Interviewer: What is the target?

Designer: It is a short-chain dehydrogenase/reductase from Halobacteria, possibly just one domain of the protein.

Interviewer: And the site?

Designer: It is formed mostly by loops and helices, and mixes acidic, basic and nonpolar side chains. Every effect we discuss rests on how a computed structure scores at the interface, and none is confirmed by experiment.

Interviewer: The binder is a nanobody, and both chains are numbered sequentially.

The target sequence is: MDLDNRTAVVTGAATGIGRAIALELAEKGANVVVGDVTEEPTLEWEGDQTTVERVRAVGPEARFVETDVSDSDDATVLVDSAASEFGGVDILVNNAGVTTDGAVDETSLEEWRRVQSVNVDGIYHCSRAAAPHLRENDSGRIINIASQRGLLGGATDRKAAYCASKGAAVQLSRQMAVDYGPDSITVNAICPGPVESNMTDLAEEETFIRDNIVTPYIGRPEDIGHVAAFLASDEARYITGHALVVDGGYLVT

The starting nanobody is: EVQLQASGGGLVQAGGSLRLSCAASGSSIRGYEMAWYRQSPGKERELVAKSFLGVTTYADSVKGRFTISNDAAKNTVDLQMNSLKPEDTAVYYCNAVTALDLAGFDSDVDVWGQGTQVTVSS

The predicted pose of the binder on its target:
């Protein structure tokens, strides 16, 4: 799946899933613009190498743009910088996201608004800015990173704002696919299941895997990166409006 | 696994200042909502200040006097306490709760540091 000479904008790409997506797109030949509030990675095994440094080491060009996706001006600067630097935008990956705990009545209005402003409005701001540039291509791509929590509630029922925001991401992806299909733009959601991070107790992880996941391992950010690269490719031109679950079978049991 | 170590407590006269520091290890603080709580004798632990991605919240009793700040490079969260009052005497605790969406499984990280004593004399 060859992405040579394509330009990708990836939000939340300093770390985690967004970083893995940026690196996989770069492995396929794309130039990458990293949008995040900071360049610093958060996972211990990522070390101190930035995503931009890692992309450049693979060969393509990269740039970091400090971006709060909940701010419309920041999203516009991010997308327009990519278009100016690299001559257009072919791929938008909306990955930036936050989570919070709580049932509806345990979540402050401020926390509720913050989650929606990043997870939902961030998709809106970046996609609105990207649409003119994506229309100039015959193979534009929007990929929205939702969650399995966008499809079903969780066993704990303690993430109401997060679940709501990821459900919105899923349904917004469907409507955008309808709206942008005539422009040869595909729009899809990826719904990750559980993914490894070093914020988790190892013994609890083993119990969780045994009890909840069909595969004998938890997902890695790279498992999402591979899927995003496929959805960005010409081979995926007939996939649009899809909510693709990547969860080791978590939702089928 | 994130581990937290609070420091900087001590004895100070009313009107004075102290700076508390919470050093994190095992993970970057960027992924967490970081907070300071305090507990006076005979009272329940109460929120003092919290911070996540540039959004800060303060208890009404400390607004304008205390400032929470994150230093991602040092992996620390500090609480600058100015214009201290005897009522601020307490054991202060730092806390981290998972807030960045890394698609982790539902394991609530809610980690507490050891407390540091602040005593404000009249």
């Amino acid at each position: 799946m060859d992405l040579d000479n394509r330009t990708a904008v990836v939000t939340g790409a300093a770390t985690g899933i967004g970083r893995a997506i940026a690196l996989e797109l770069a492995e396929k030949g794309a130039n990458v613009v990293v949008g995040d509030v900071t360049e610093e990675p958060t996972l211990e095994w990522e070390g101190d190498q930035t995503t931009v440094e890692r992309v450049r080491a693979v060969g393509p060009e990269a740039r970091f743009v400090e971006t709060d996706v909940s701010d419309s001006d920041d999203a516009t600067v991010l997308v327009d910088s990519a278009a100016s630097e690299f001559g257009g935008v072919d791929i938008l990956v909306n990955n930036a996201g936050v989570t919070t705990d709580g049932a509806v009545d345990e979540t402050s209005l401020e926390e509720w608004r913050r989650v929606q402003s990043v997870n939902v409005d961030g998709i809106y701001h970046c996609s609105r800015a990207a649409a003119p540039h994506l229309r100039e291509n015959d193979s534009g791509r929007i990929i929205n990173i939702a969650s399995q929590r966008g499809l079903l509630g969780g066993a704990t029922d303690r993430k109401a704002a997060y679940c709501a925001s990821k459900g919105a991401a899923v349904q917004l992806s469907r409507q955008m696919a309808v709206d942008y299909g005539p422009d040869s733009i595909t729009v899809n959601a990826i719904c990750p299941g559980p993914v490894e991070s070093n914020m988790t107790d190892l013994a609890e992880e083993e119990t969780f895997i045994r009890d909840n996941i069909v595969t004998p391992y938890i997902g890695r950010p790279e498992d999402i990166g591979h899927v995003a690269a496929f959805l960005a490719s010409d081979e995926a031109r007939y996939i649009t409006g899809h909510a693709l679950v990547v969860d080791g079978g978590y939702l089928v049991t | 696994e994130v581990q937290l170590q609070a420091s900087g407590g001590g004895l100070v006269q009313a009107g004075g200042s102290l700076r508390l520091s919470c050093a994190a290890s095992g993970s970057s603080i960027r992924g967490y909502e970081m907070a300071w709580y305090r507990q006076s004798p005979g009272k329940e632990r109460e929120l003092v200040a919290k911070s996540f991605l540039g959004v800060t919240t303060y208890a009404d009793s400390v607004k304008g006097r205390f400032t929470i700040s994150n230093d991602a490079a040092k992996n620390t969260v500090d609480l600058q306490m100015n214009s201290l009052k005897p009522e601020d005497t307490a054991v202060y605790y730092c806390n981290a709760v998972t807030a960045l969406d890394l698609a982790g499984f539902d394991s609530d990280v809610d980690v507490w540091g050891q407390g540091t004593q602040v005593t404000v004399s009249s």

Each design is compared with the parent sequence, the best so far. What does G104P do in CDR3?

Designer: Predicted affinity is essentially unchanged. The binder's Gly104 only grazes target Val195, and proline adds just a light touch on Ser197. The loop seems to tolerate the rigid ring without profiting from it.

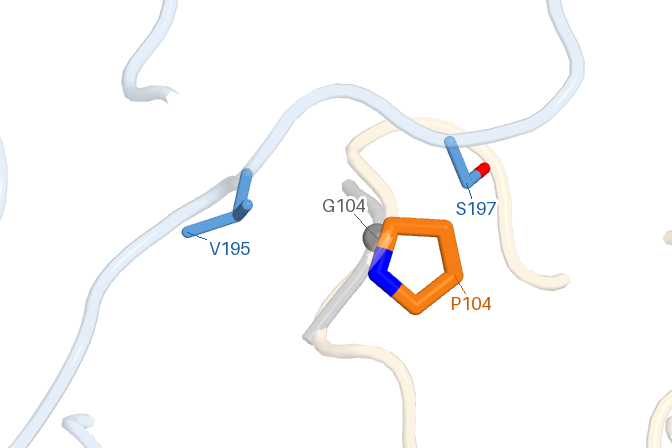
G104P beside target Val195 and Ser197, with the old side chain gray, the new one orange and target residues blue. In every panel, a dashed line is a polar contact in that particular model; the description keeps to bonds found in a majority of the models.

Interviewer: What about T57S+A99P+F105E?

Designer: That is a large predicted loss, and the binder cannot be placed reliably. In the parent sequence, Thr57 of CDR2 skims target Glu110. In CDR3, Ala99 makes a backbone hydrogen bond with target Thr99, while Phe105 rests against Thr200, Glu204, Glu205, Phe208 and Ile218. Glutamate could be repelled by that partly acidic patch, but no replacement is isolated here.

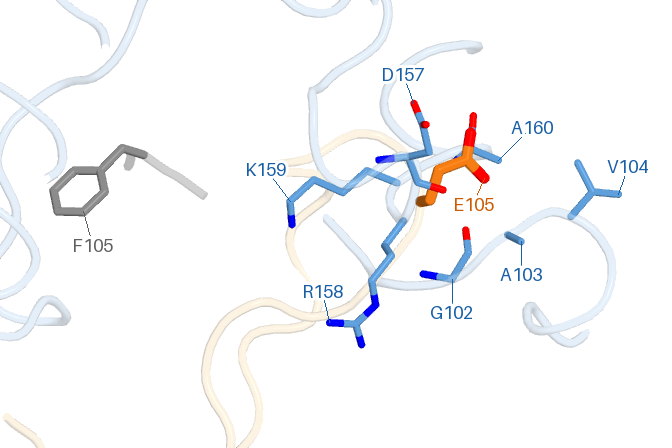
F105E, with the variant overlaid on the earlier pose, near target Asp157, Arg158 and Lys159.

Interviewer: And L53G+V55T+F105L?

Designer: It is far inferior by the score, with no trustworthy placement. The binder's Leu53 and Val55, in CDR2, lie loosely near target Arg114. All three replacements reduce nonpolar surface, which may matter, though their effects cannot be separated.

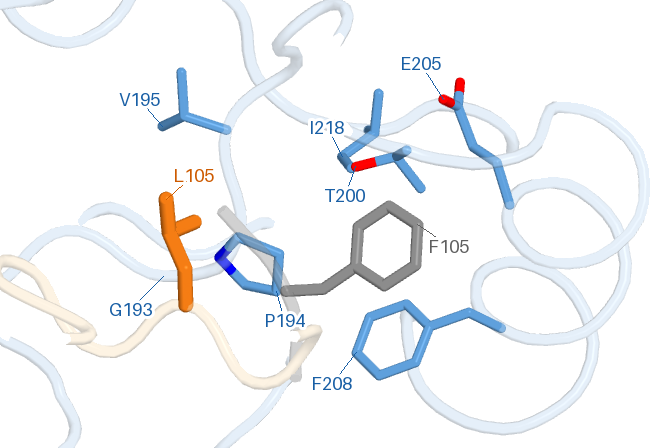
F105L, with the variant overlaid on the earlier pose, near target Pro194, Phe208 and Ile218.

Interviewer: How does S27L+R30P+F105S fare?

Designer: It is predicted to weaken binding greatly, leaving the complex uncertain. In the parent's CDR1, Ser27 brushes target Thr42, and Arg30 leans on Thr38 and Thr42. Proline removes that long side chain and constrains the backbone, while serine removes the ring at 105. Any of these changes could contribute.

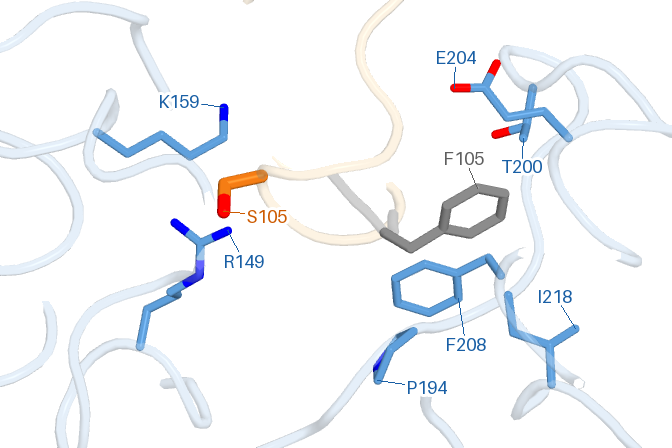
F105S, with the variant overlaid on the earlier pose, near target Pro194, Phe208 and Ile218.

Interviewer: What happens with G31E in CDR1?

Designer: Predicted affinity is much lower, and again no dependable arrangement emerges. The binder's Gly31 has no stable partner, so lost contacts do not explain it. The added charge may clash with nearby target acids such as Asp36 and Glu40.

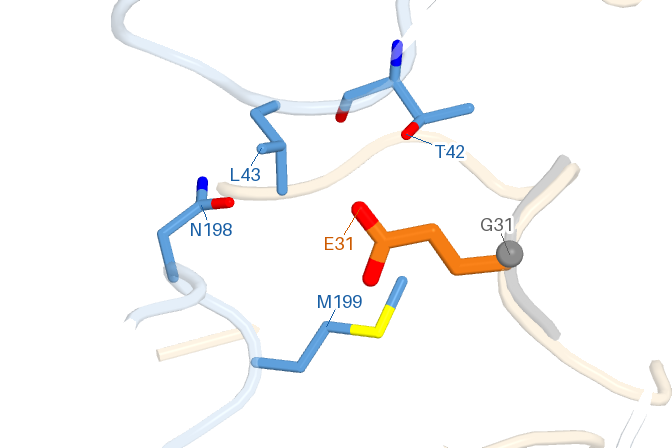
G31E, with the variant overlaid on the earlier pose, near target Thr42, Leu43, Asn198 and Met199.

Interviewer: And L100R in CDR3?

Designer: This is a predicted gain. Leucine only grazes target Thr15, Thr42, Gly97 and Thr99, whereas arginine settles against Thr15 and forms a salt bridge with Asp36. Its reach and positive charge apparently suit this acidic spot. Elsewhere, the binder's Ser28 gains a hydrogen bond with target Glu40. This design becomes the parent sequence.

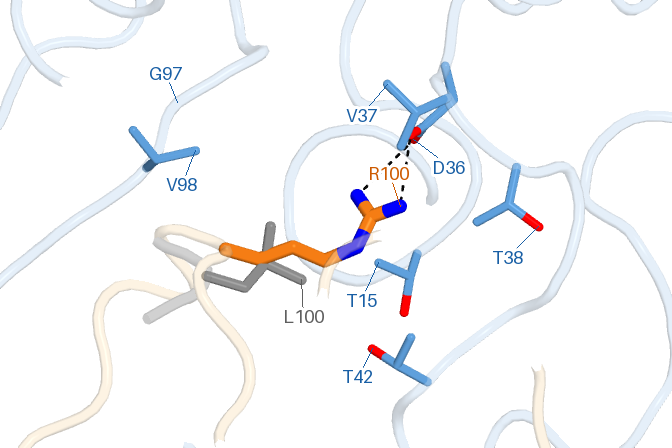
L100R among target Thr15, Asp36, Thr42 and Gly97.

Interviewer: What does L53V do?

Designer: The score stays about level, so the parent sequence stands. The binder's Leu53 now lies against target Val98 and Arg114, and hydrogen-bonds to the latter through its backbone. The shorter valine gives up Val98 but keeps both interactions with Arg114, which seems sufficient.

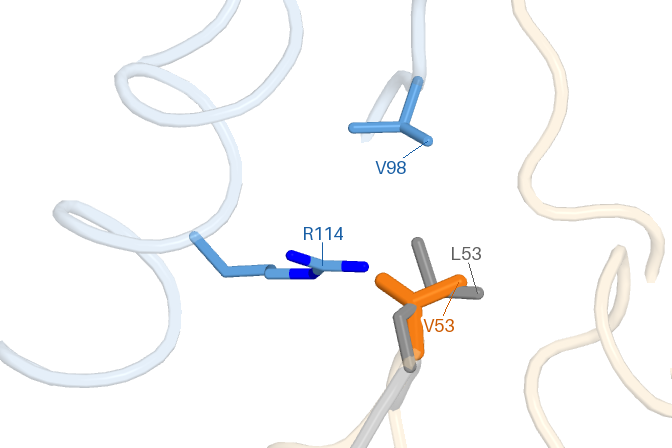
L53V beside target Val98 and Arg114.

Interviewer: How about A103S in CDR3?

Designer: There is no real predicted change. Alanine and serine both nestle against target Val195 and pair with its backbone. That main-chain hydrogen bond needs no particular side chain, and the new hydroxyl appears to add nothing.

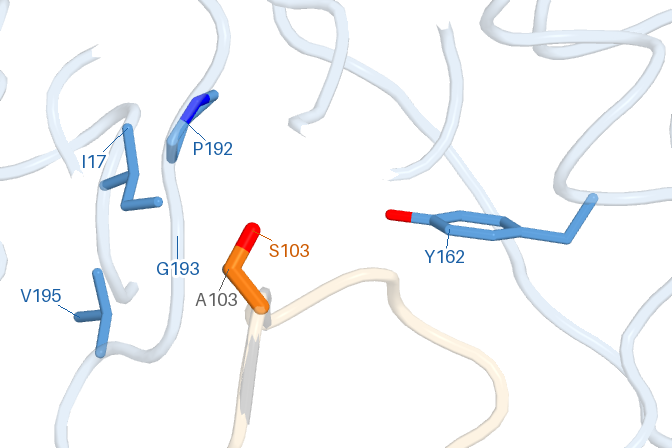
A103S near target Ile17, Tyr162 and Val195.

Interviewer: And D101I, in the same loop?

Designer: That replacement is predicted to weaken binding sharply. The binder's Asp101 hydrogen-bonds to target Tyr162 and forms a salt bridge with Lys166. Isoleucine keeps the backbone bond to Gly97 and the packing with Val98 and Tyr162, but loses both side-chain bonds. The neighboring binder Leu102 shifts toward target Thr15 and Ile17. I infer that this pocket needs the carboxylate, and that filling the space is not enough.

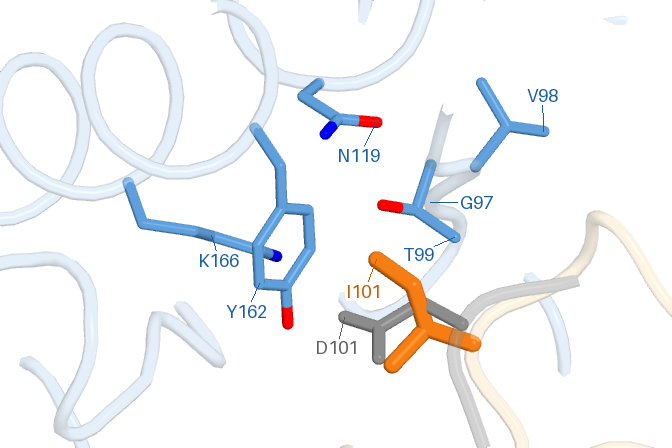
D101I among target Gly97, Val98, Tyr162 and Lys166.

Interviewer: What comes of F52H+L53V+F105D?

Designer: A large predicted loss, with no credible binding geometry. The parent's Phe52, in CDR2, covers target Val98, Thr100, Arg114 and Val115. Since L53V alone is neutral, suspicion falls on trading the phenylalanines for more polar histidine and aspartate, though I cannot divide the blame.

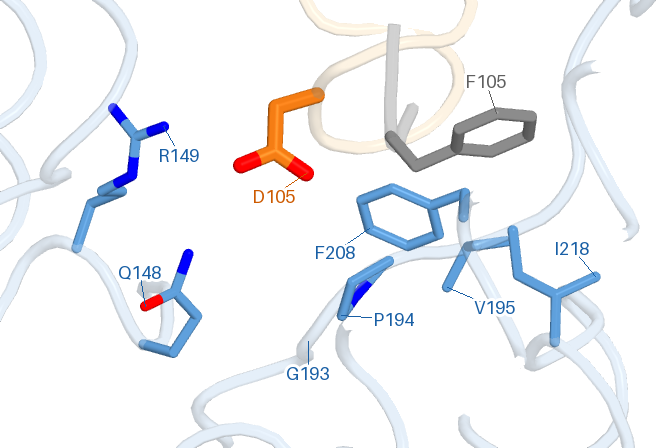
F105D, with the variant overlaid on the earlier pose, near target Pro194, Phe208 and Ile218.

Interviewer: What about A99P alone?

Designer: It is inferior by the score. The backbone bond with target Thr99 survives, but the binder's Phe52 loses target Thr100 and Val115, and its Leu53 loses Val98. A new salt bridge from binder Glu33 to target Arg114 evidently does not compensate. Proline may alter how the binder sits, loosening CDR2.

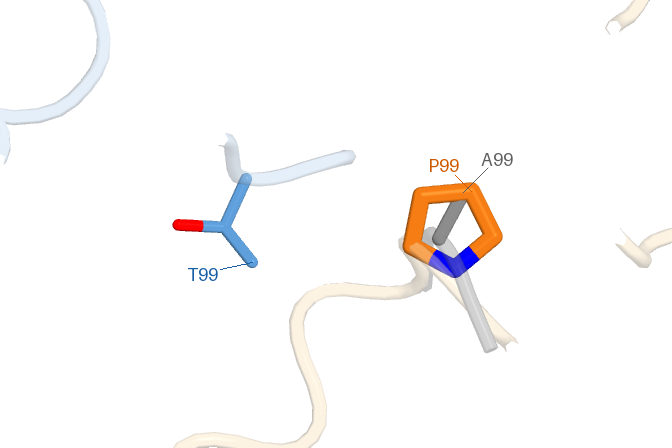
A99P beside target Thr99.

Interviewer: And G31F?

Designer: Predicted affinity is higher. Where glycine has no lasting contact, the ring lies against target Thr38 and Thr42. The binder's Ser27 also gains a hydrogen bond to Thr42, and its Arg100 one to the Gly12 backbone, although Ser28 loses its bond with Glu40. Given the glutamate result, an uncharged side chain seems to suit this spot. This is the new parent sequence.

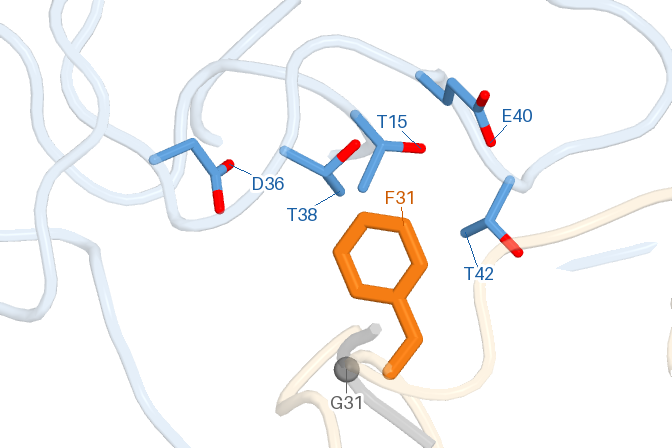
G31F near target Thr38, Glu40 and Thr42.

Interviewer: What does E33N do in CDR1?

Designer: It brings a large predicted loss. The binder's Glu33 sits near target Glu111, so removing its charge might seem helpful. Yet asparagine only skims target Thr99 and Thr100, while the binder's Ser27 and Arg30 lose contacts with Thr42 and Val37. Glu33 may help position CDR1, but its own contacts do not explain the result.

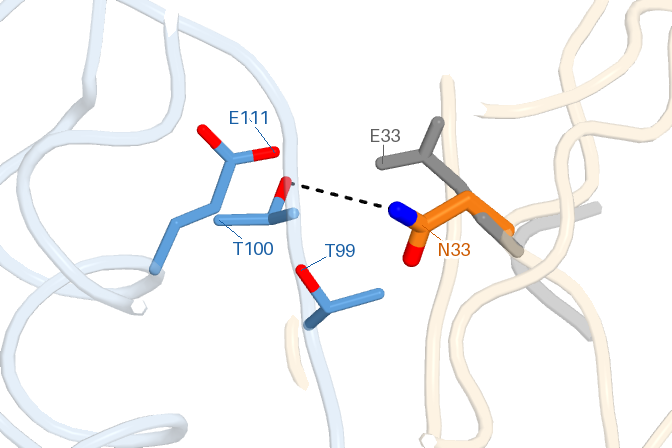
E33N near target Thr99, Thr100 and Glu111.

Interviewer: How does F105Y compare?

Designer: It is roughly tied by the score and is not carried forward. Tyrosine retains target Glu205, Phe208 and Ile218, exchanging Thr200 for Pro194 and Met199. The preserved aromatic ring probably does much the same job.

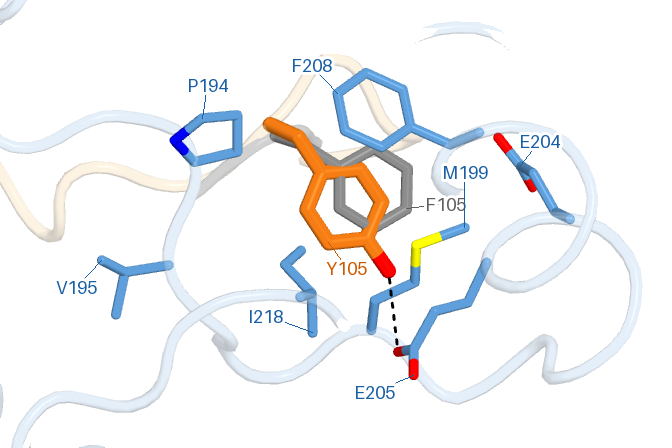
F105Y among target Pro194, Met199, Glu205, Phe208 and Ile218.

Interviewer: And its neighbor, D106E?

Designer: Predicted affinity hardly moves, so the parent sequence stays. Aspartate sits near the like charge of target Glu204, while the longer glutamate hydrogen-bonds to Thr156 and touches Phe208. The binder's Leu102 loses target Ser197, perhaps offsetting that.

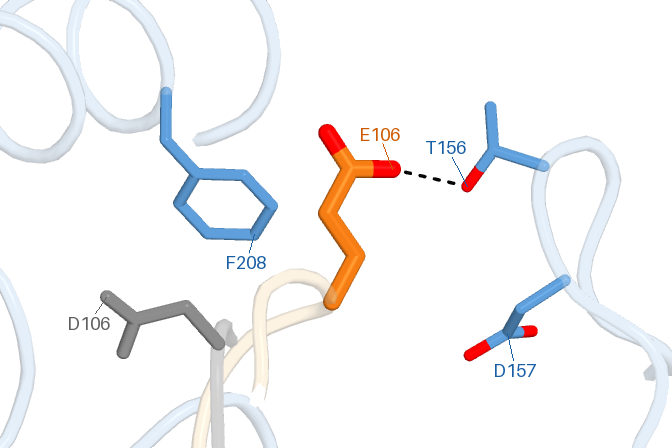
D106E, with the old binder overlaid on the new pose, near target Thr156, Asp157 and Phe208.

Interviewer: What about E33N+F105Y+S107L?

Designer: The combination is predicted to weaken binding. Tyr105 contacts target Pro194 and Phe208, and Leu107 reaches Phe208, where serine has no regular partner. But Asn33 again makes only light contact, and the binder's Ser27 again loses its bond to target Thr42. E33N is the likely liability, given its effect alone.

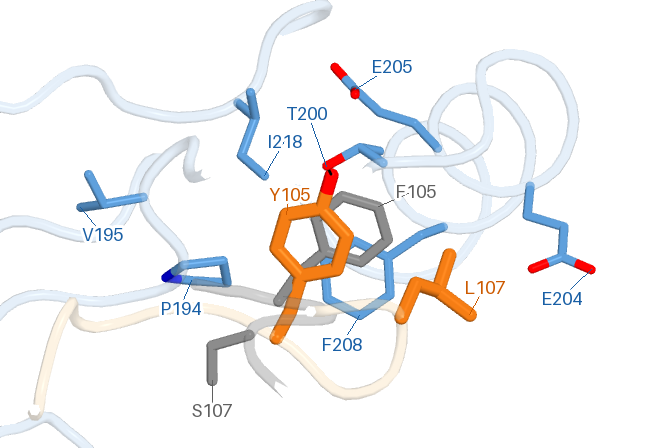
F105Y+S107L near target Pro194, Glu205, Phe208 and Ile218.

Interviewer: And F31S+F105Y+S107L?

Designer: This design is superior by the score and replaces the parent sequence. Leu107 lies against target Met199 and Phe208. Tyr105 moves in among Gln148, Arg149, Gly193 and Pro194, hydrogen-bonding to Ser147 and the Pro192 backbone. Ser31 only brushes target Thr38 and Thr42, but the binder's Ser28 picks up Thr38 and regains Glu40. Leucine may take over the nonpolar patch, freeing tyrosine to use its hydroxyl, though no single replacement can be credited.

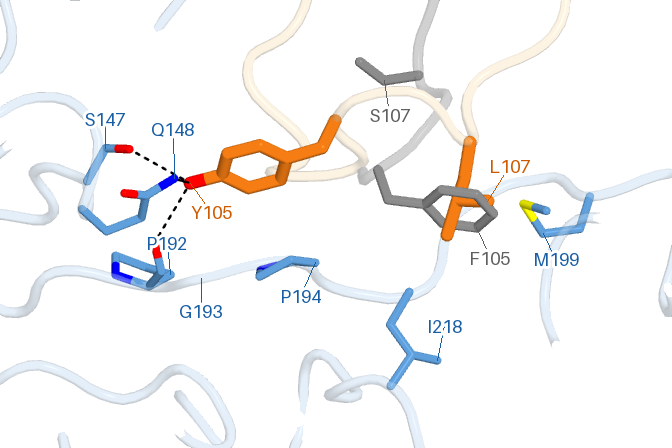
F105Y+S107L among target Ser147, Gln148, Pro192, Pro194 and Met199.

Interviewer: Which design is best overall?

Designer: That last one, which carries G31S+L100R+F105Y+S107L relative to the start. It is far superior by the score, and its interface is predicted with confidence.

Its sequence is: EVQLQASGGGLVQAGGSLRLSCAASGSSIRSYEMAWYRQSPGKERELVAKSFLGVTTYADSVKGRFTISNDAAKNTVDLQMNSLKPEDTAVYYCNAVTARDLAGYDLDVDVWGQGTQVTVSS

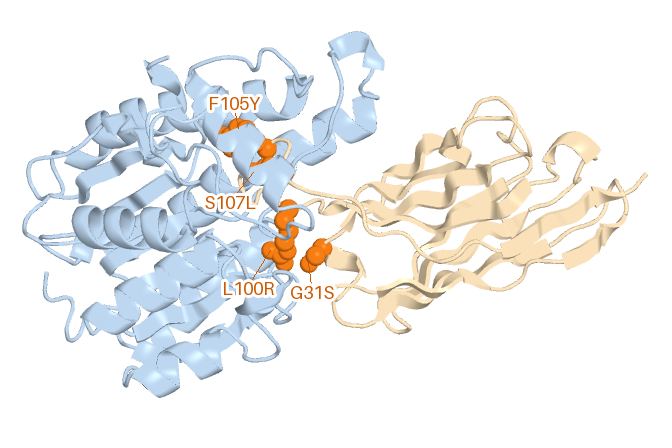
The final complex, with the target pale blue, the binder pale orange and side chains that differ from the start as orange spheres.

Interviewer: So what does this target want from a binder?

Designer: The predictions favor a CDR3 with matched charges: arginine at 100 for target Asp36, and aspartate at 101 for Tyr162 and Lys166. Backbone bonds from binder positions 99, 101 and 103 hold the loop along the site. They also favor an aromatic ring at 105, best as tyrosine in combination with Leu107 and Ser31. In CDR2, Phe52 and a nonpolar residue at 53 cover the surface around target Val98 and Arg114. In CDR1, position 31 accepts phenylalanine or, in that combination, serine, and Glu33 is worth keeping despite its acidic neighbor.

The replacements to avoid are glutamate at 31, asparagine at 33, proline at 99 and isoleucine at 101. Every design lacking an aromatic ring at 105 also shows a large predicted loss, although each carries other replacements too.